# Editing a nanobody against an anti-sigma factor antagonist

The target is an anti-sigma factor antagonist from Gammaproteobacteria.

Target sequence: MLLKHRTQDNVDIVELGGRLVMADAAQARSELLAVVRRGTGRLVVDLSDVGFVDSSGLSVLIAAFKAIEERSGKMVLAGLSPEIQALLELTRLNEIFLVFADAERAVEYLVSAE

Starting nanobody, numbered sequentially along the chain: EVQLLESGGGEVQPGGSLRLSCAASGFTVSDYFMSWYRQAPGKQREWVSTISPEGRTYYAESVKGRFTISRDNAKNTLYLQMSSLRAEDTAVYYCAKITVTRGDELEIFYSWGQGTLVTVKP

Predicted starting complex, target first:
Amino acid sequence: MLLKHRTQDNVDIVELGGRLVMADAAQARSELLAVVRRGTGRLVVDLSDVGFVDSSGLSVLIAAFKAIEERSGKMVLAGLSPEIQALLELTRLNEIFLVFADAERAVEYLVSAE
Amino acid sequence: EVQLLESGGGEVQPGGSLRLSCAASGFTVSDYFMSWYRQAPGKQREWVSTISPEGRTYYAESVKGRFTISRDNAKNTLYLQMSSLRAEDTAVYYCAKITVTRGDELEIFYSWGQGTLVTVKP
């Protein structure tokens, strides 16, 4: 229920839900890294149903980003709330992650970039 | 020592207005991301609004257009101007200072005030 995975147009889409915090971070990390390792190398992380993210949650996103770069893949984010957008600016992670309004726009970007 | 003291809460009728204040000491308000959060009885603490050091403001969708975050640097005070209040705005409102430290891991720390109660009569 915390994480849903689907593939569209040879892009992996991971939908996260609820709160991405310390209590759930270890499982979210394990599942997201599994998608990175066995997936297409093109990943959208959809945060549209995520209400809150702490430093543990940000570390999960960073770990997935590093892992997909190691296989020369691409990861982008979609559907950030204004609170999470402020958090990316606060941590300067807005300089690392590409962010799209929704998963469909993110998929379009990743498909066209090939 | 970092201290945050909220005030300005009280009872108000639906449609009314209140201004909350958060007097800060031990740091300069304009140097940090400052936020308002609220917590209704039996619910988790909910983000309301944030102001950046550069003055950029962010609002939860539920309050956008009704609430305004601001600060007075001469008084070292954060404000939340609330208007068009509704019953669902009833909560204890907390001021927060947000600090990020960067070492091997990213760490985010919140310093909280004790809160001020806002009650909007049904």
């Amino acid at each position: 229920m915390l994480l849903k995975h689907r593939t569209q147009d040879n892009v992996d889409i991971v939908e996260l839900g609820g709160r991405l915090v310390m209590a759930d971070a270890a499982q979210a990390r394990s599942e997201l890294l599994a998608v990175v390792r066995r997936g297409t190398g093109r990943l959208v992380v959809d945060l549209s149903d995520v209400g809150f993210v702490d430093s543990s949650g940000l570390s999960v996103l960073i770990a997935a980003f590093k892992a997909i770069e190691e296989r020369s893949g691409k990861m982008v984010l979609a559907g950030l709330s204004p609170e999470i957008q402020a958090l990316l600016e606060l941590t300067r992670l807005n300089e690392i992650f590409l962010v799209f309004a929704d998963a469909e726009r993110a998929v379009e970007y990743l498909v066209s970039a090939e | 020592e970092v201290q945050l003291l909220e005030s300005g809460g009280g009872e108000v009728q639906p449609g009314g207005s209140l201004r909350l204040s958060c007097a800060a000491s031990g740091f300069t308000v304009s140097d940090y991301f400052m936020s308002w959060y609220r917590q209704a009885p039996g619910k988790q603490r909910e983000w309301v609004s944030t102001i950046s050091p550069e003055g950029r403001t962010y609002y939860a969708e539920s309050v956008k257009g009704r609430f305004t975050i601001s600060r007075d640097n001469a008084k070292n005070t954060l404000y939340l101007q609330m208007s068009s209040l509704r019953a669902e705005d009833t909560a204890v409102y907390y001021c927060a200072k947000i600090t990020v430290t960067r070492g091997d891991e990213l760490e985010i720390f919140y310093s909280w005030g004790q809160g001020t109660l806002v009650t909007v009569k049904p």

Every structure and every effect on binding described here is a computed prediction, not a measurement.

## Round 1: Y110R

The binder's Y110, in CDR3, has no consistent contact with the target. Replacing it with arginine leaves predicted affinity essentially unchanged, so the starting design remains the baseline, the design on which edits are made and judged.

R110 forms a salt bridge with target E83, lies against target F52 and hydrogen-bonds to the backbone of target V53. Binder I108 trades its packing on target S55 for a backbone hydrogen bond and also reaches target L58. The cost of stripping water from charged groups may offset these additions.

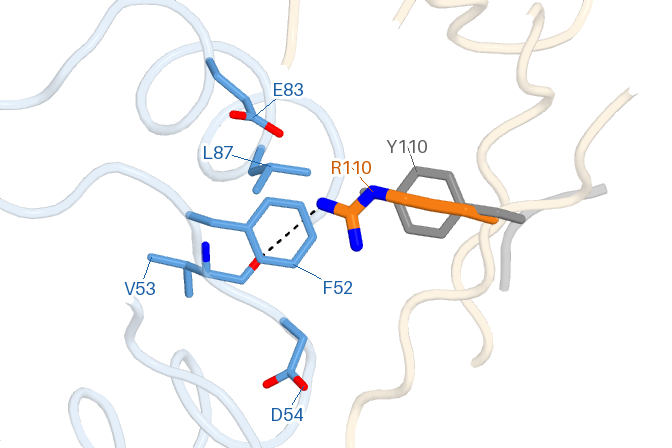
Y110R near target F52, V53 and E83, with the old side chain in gray, the new one in orange and target residues in blue. The close-ups each come from a single predicted structure, whose polar contacts are dashed; the text counts only contacts that most of the models share.

## Round 2: Y58M and I108S

In the binder's CDR2, Y58 rests on target A86 and hydrogen-bonds to target E89, while I108 in CDR3 touches target S55 and L87. The paired edits bring a large predicted loss and are discarded.

The variant cannot be placed reliably on the target, so its contacts are unknown. Losing either the aromatic ring or the branched hydrocarbon could be responsible.

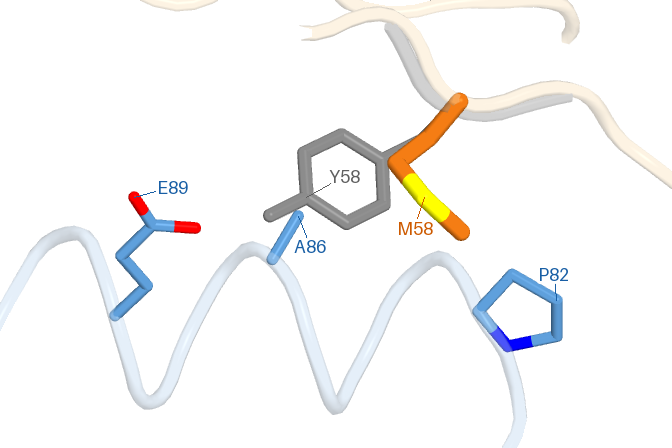
Y58M, overlaid on the baseline pose, near target P82, A86 and E89.

## Round 3: L106S

Binder L106, in CDR3, sits against target L58 and T91. With serine in its place, predicted affinity falls, and leucine stays.

No dependable pose emerges, but a small polar side chain probably cannot cover the nonpolar surface that leucine buries.

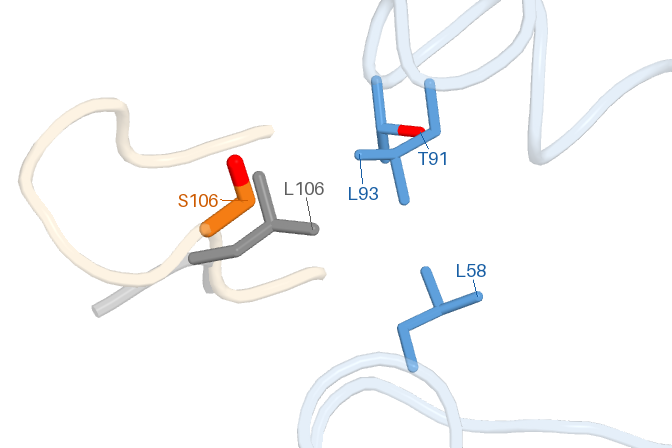
L106S beside target L58, T91 and L93.

## Round 4: R56Q

The binder's R56, in CDR2, lies along target E89 and forms a salt bridge with it. Glutamine here is predicted to destabilize the complex and is not adopted.

Its geometry is uncertain. An amide can hydrogen-bond but carries no charge, which suggests that the attraction between arginine and glutamate matters.

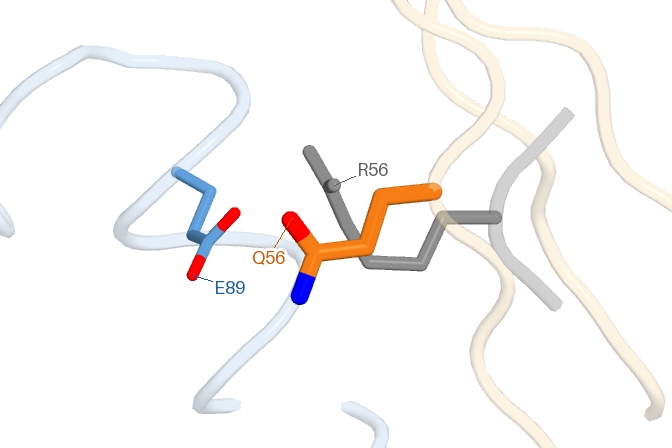
R56Q next to target E89.

## Round 5: L106T

Threonine now replaces binder L106, the CDR3 partner of target L58 and T91. The edit is expected to reduce affinity, and the baseline stands.

Again the binding mode is unresolved. Threonine offers a methyl group that serine lacks, yet it is probably still too short and polar for this patch.

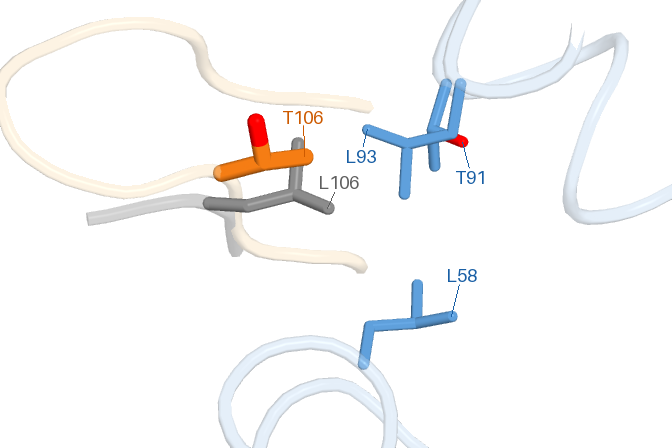
L106T with target L58, T91 and L93.

## Round 6: F33L and Y59F

Binder F33, in CDR1, leans on target E89 and L90, whereas binder Y59, in CDR2, only grazes target P82. Together the edits give a predicted loss, and neither is kept.

The new contacts cannot be assigned. Losing the ring at position 33 is the likelier cause given its closer contact, but the pair does not separate the effects.

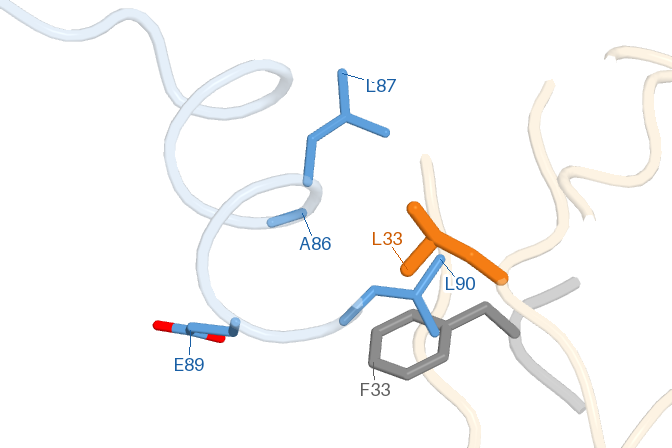
F33L near target A86, L87, E89 and L90.

## Round 7: F33N

This edit alone swaps the binder's CDR1 ring, which covers target E89 and L90, for a small amide. Predicted affinity falls, so F33 remains.

The model settles on no clear arrangement. Asparagine is presumably a poor partner for a leucine and for the hydrocarbon stem of a glutamate.

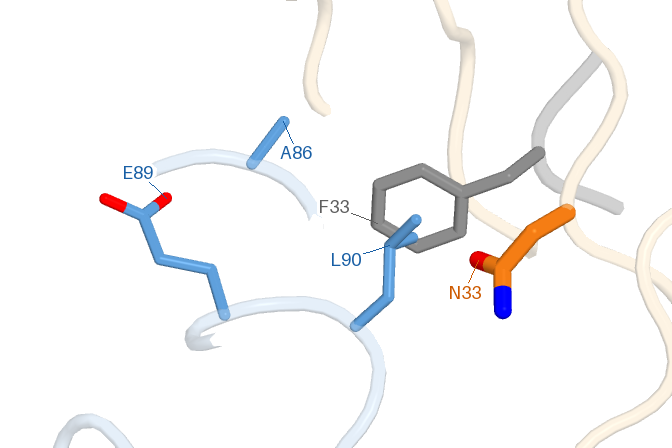
F33N facing target A86, E89 and L90.

## Round 8: E54N and V100M

Binder E54, in CDR2, holds a negative charge near the similarly charged target E89, and binder V100, in CDR3, touches target L90. The combination is predicted to destabilize the complex and is dropped.

There is no trustworthy pose to explain why. Removing a repulsion could help in principle, so the longer methionine may fit poorly, but neither edit is tested alone.

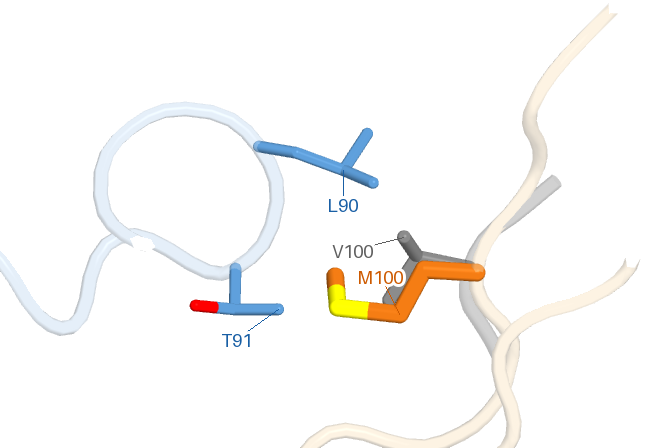
V100M beside target L90 and T91.

## Round 9: I98F and R102S

Both edits lie in the binder's CDR3, where I98 meets target L90 and R102 hydrogen-bonds to the backbone of target T91. The result is a predicted loss, leaving the baseline as it is.

With the variant's placement in doubt, crowding by the rigid ring and serine's shorter reach are both plausible causes.

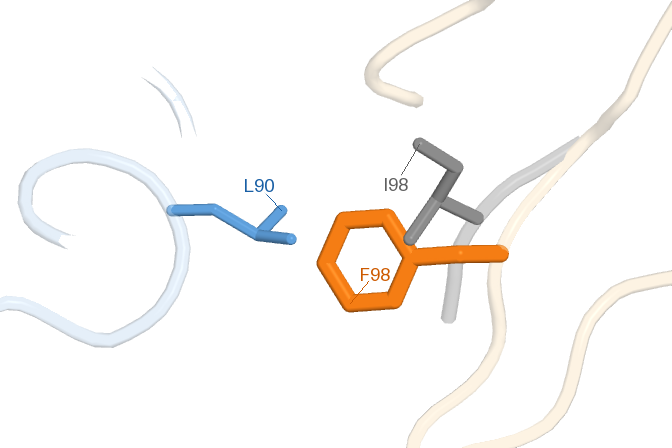
I98F, superimposed on the baseline pose, next to target L90.

## Round 10: L106Y

Tyrosine takes the place of the binder's CDR3 leucine that contacts target L58 and T91. This is expected to reduce affinity, and L106 is retained.

The new contacts are uncertain. Serine, threonine and tyrosine differ in size, but each adds a hydroxyl and gives up leucine's shape, so the site seems to prefer a well-fitting aliphatic group.

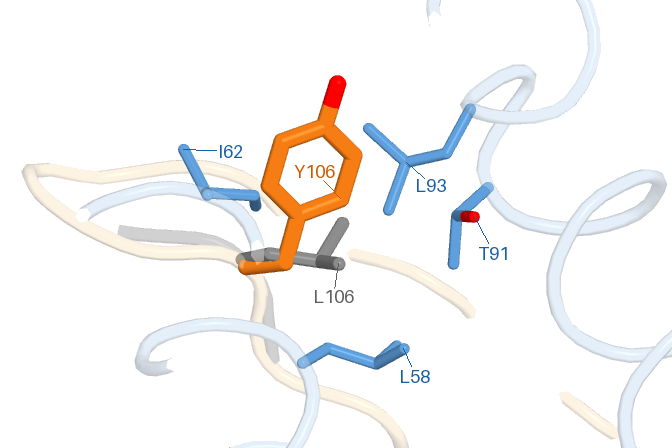
L106Y near target L58, I62, T91 and L93.

## Round 11: R102T and I108H

In the binder's CDR3, R102 donates a hydrogen bond to the backbone of target T91, and I108 lies against target S55 and L87. Predicted affinity falls when both are edited, and the pair is set aside.

The complex is poorly defined. Threonine may not reach the target backbone, or histidine may be too polar beside target L87.

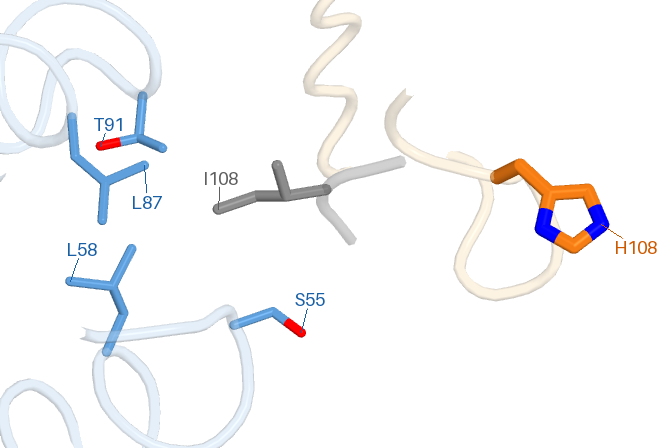
I108H, overlaid on the baseline pose, with target S55, L58, L87 and T91.

## Round 12: F33L and Y110K

Leucine again replaces binder F33 over target E89 and L90, this time with lysine replacing binder Y110, which has no regular partner. A predicted loss follows, and both edits are discarded.

No reliable structure results. F33L is shared with round 6, which points toward the missing ring without isolating it.

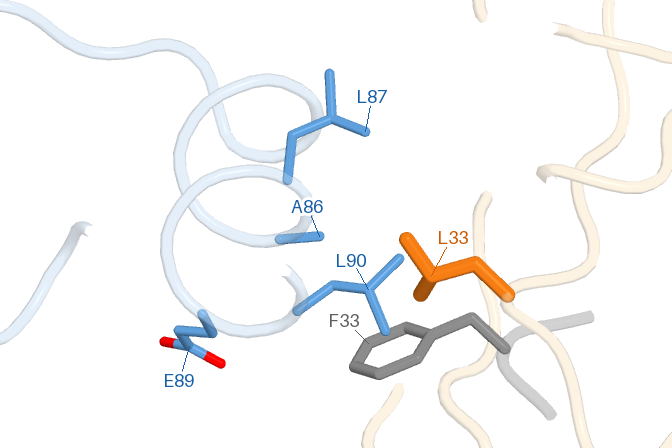
F33L beside target A86, L87, E89 and L90.

## Round 13: V100Y and I108T

Binder V100 contacts target L90, and binder I108, further along CDR3, contacts target S55 and L87. These edits are predicted to destabilize the complex severely, so the baseline holds.

The variant has no convincing pose. Tyrosine might be too bulky for valine's space, while threonine supplies less nonpolar surface than isoleucine.

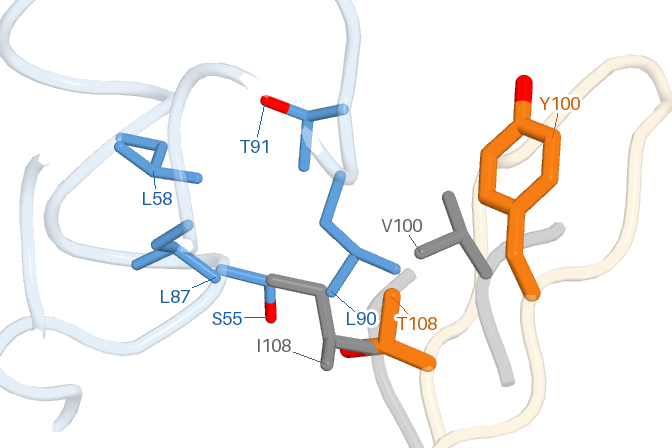
V100Y and I108T, superimposed on the baseline pose, near target S55, L58, L87, L90 and T91.

## Round 14: F33W

The binder's F33, lying on target E89 and L90, becomes tryptophan. Predicted affinity rises, and this variant becomes the baseline.

W33 keeps those contacts and extends to target A86. Because the edit stands alone, the gain belongs to it. The broader ring probably covers more of the target helix, consistent with the losses in variants carrying the smaller leucine or asparagine.

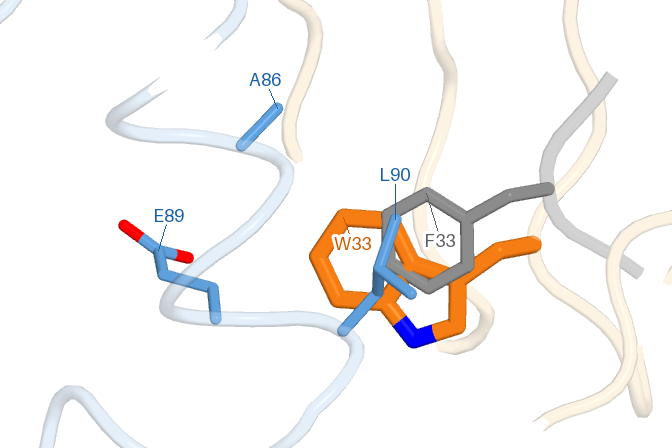
F33W with target A86, E89 and L90.

## Round 15: Y58F and I98M

In this baseline, binder Y58 in CDR2 touches target A86 and E89 and hydrogen-bonds to the latter, while binder I98 in CDR3 meets target L90. The edits are expected to enhance affinity, and both are carried forward.

F58 preserves the packing without the hydrogen bond, M98 still touches target L90, and binder I108 loses contact with target L87. The hydroxyl therefore seems dispensable, and flexible methionine may fit more comfortably, but the contacts do not show which edit helps.

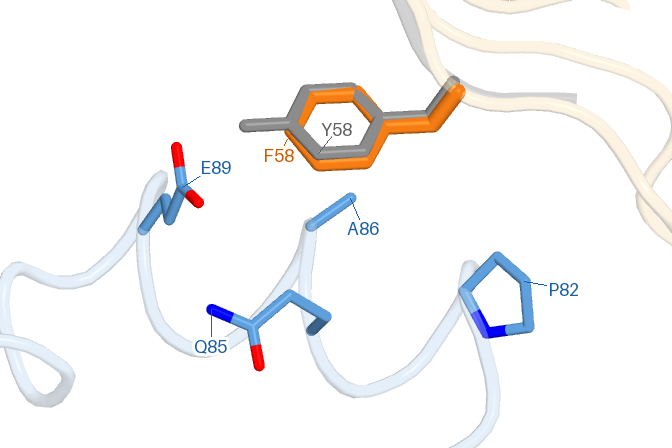
Y58F near target P82, Q85, A86 and E89.

## Round 16: P53T and E105D

Neither P53 in the binder's CDR2 nor E105 in its CDR3 makes a lasting target contact. Predicted affinity falls sharply with these edits, and they are rejected.

The old contacts do not explain this, and the new ones cannot be determined. One possibility is that proline helps hold CDR2 in shape.

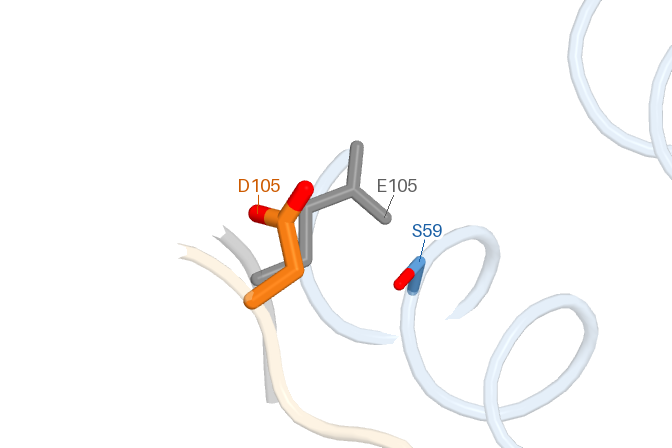
E105D near target S59.

## Round 17: V29F and F109S

Binder V29, in CDR1, and binder F109, in CDR3, also lack consistent target contacts. Editing them together yields a predicted gain, and both edits join the baseline.

Neither new side chain engages the target steadily. Elsewhere, binder T50 now rests on target A86, and binder L106 regains a contact with target L58 that had lapsed. An indirect adjustment of the loops is plausible, though it cannot be assigned to either edit.

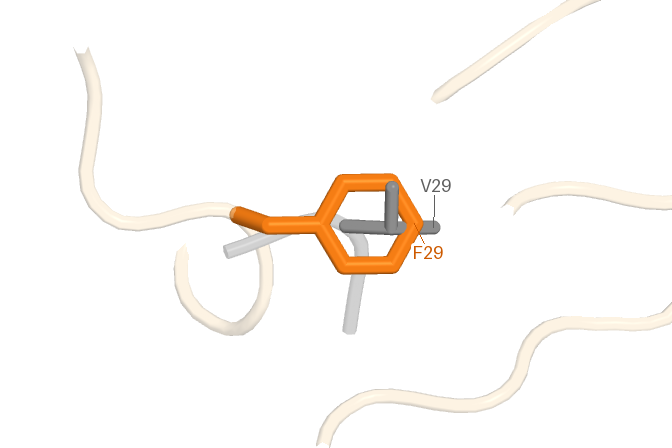
V29F, with no target residue close enough to be drawn.

## Round 18: W33I

The binder's W33 spans target A86, E89 and L90. Isoleucine in its place is expected to reduce affinity greatly, so tryptophan stays.

Although the pose is uncertain, the result suggests that hydrophobicity alone is insufficient here. A broad, flat ring best accounts for the pattern across position 33.

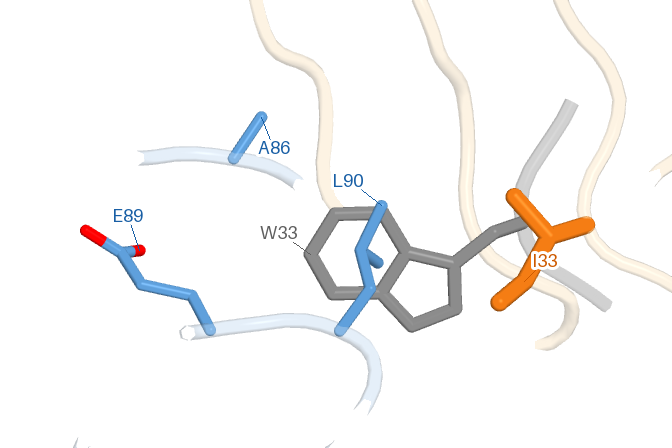
W33I beside target A86, E89 and L90.

## Round 19: W33V and I108G

Binder W33 covers target A86, E89 and L90. Binder I108 now sits against target L90 and T91 and makes a backbone hydrogen bond to target S55. The edits produce a large predicted loss and are not kept.

The variant cannot be positioned with confidence. Both edits remove packing surface, and glycine may also loosen CDR3.

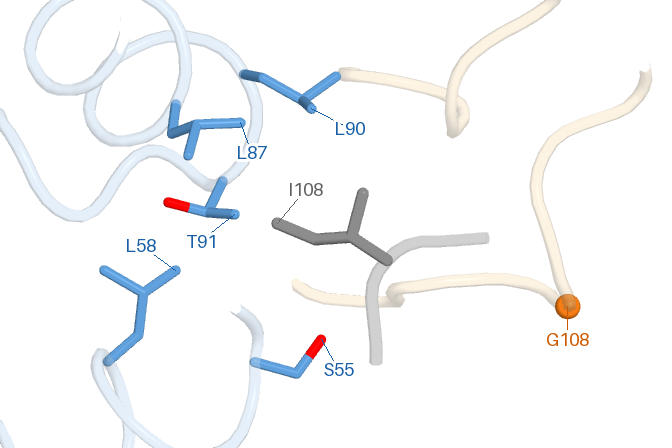
I108G, overlaid on the baseline pose, with target S55, L58, L87, L90 and T91.

## What the predictions favor

The best design is the baseline from round 17, carrying V29F, F33W, Y58F, I98M and F109S. It shows a large predicted gain over the start and has a confidently modelled interface.

Final sequence: EVQLLESGGGEVQPGGSLRLSCAASGFTFSDYWMSWYRQAPGKQREWVSTISPEGRTFYAESVKGRFTISRDNAKNTLYLQMSSLRAEDTAVYYCAKMTVTRGDELEISYSWGQGTLVTVKP

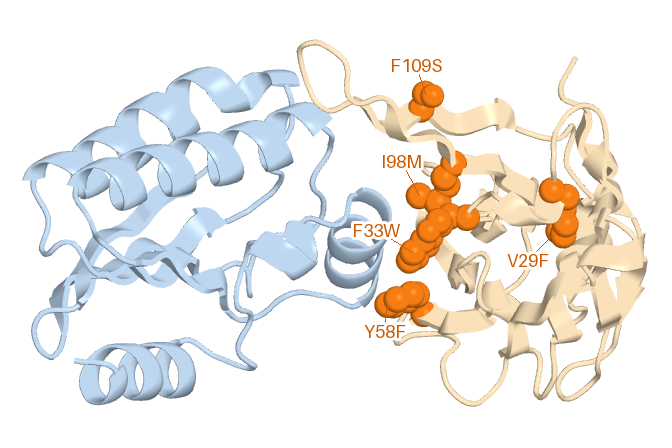
The final complex, with the target in pale blue, the binder in pale orange and side chains that differ from the start as orange spheres.

The predictions favor a binder that covers the target helix from P82 to T91 with aromatic and other nonpolar side chains. Tryptophan is the best residue tried at binder position 33, over target A86, E89 and L90. Binder F58 adds a ring against target Q85, A86 and E89, apparently needing no hydroxyl. The binder's framework W47 covers target P82 and E83, and its T50 touches target A86, though neither is tested by an edit.

In CDR3, binder M98, V100 and I108 gather around target L90, while binder L106 spans target L58 and T91. Leucine outperforms every alternative tried at 106. The case for isoleucine at 108 is consistent but rests on paired edits.

Among polar contacts, the predictions favor arginine at binder position 56, opposite target E89. They support the hydrogen bond from binder R102 to the backbone of target T91 less firmly, since R102 is never edited alone and also lies near the like charge of target R92.

The edits to avoid are smaller, nonaromatic residues at binder position 33, polar replacements at 106, loss of the charge at 56 and, probably, small or polar residues at 108. An added salt bridge need not raise predicted affinity, and edits to loop residues without steady target contacts can move it in either direction.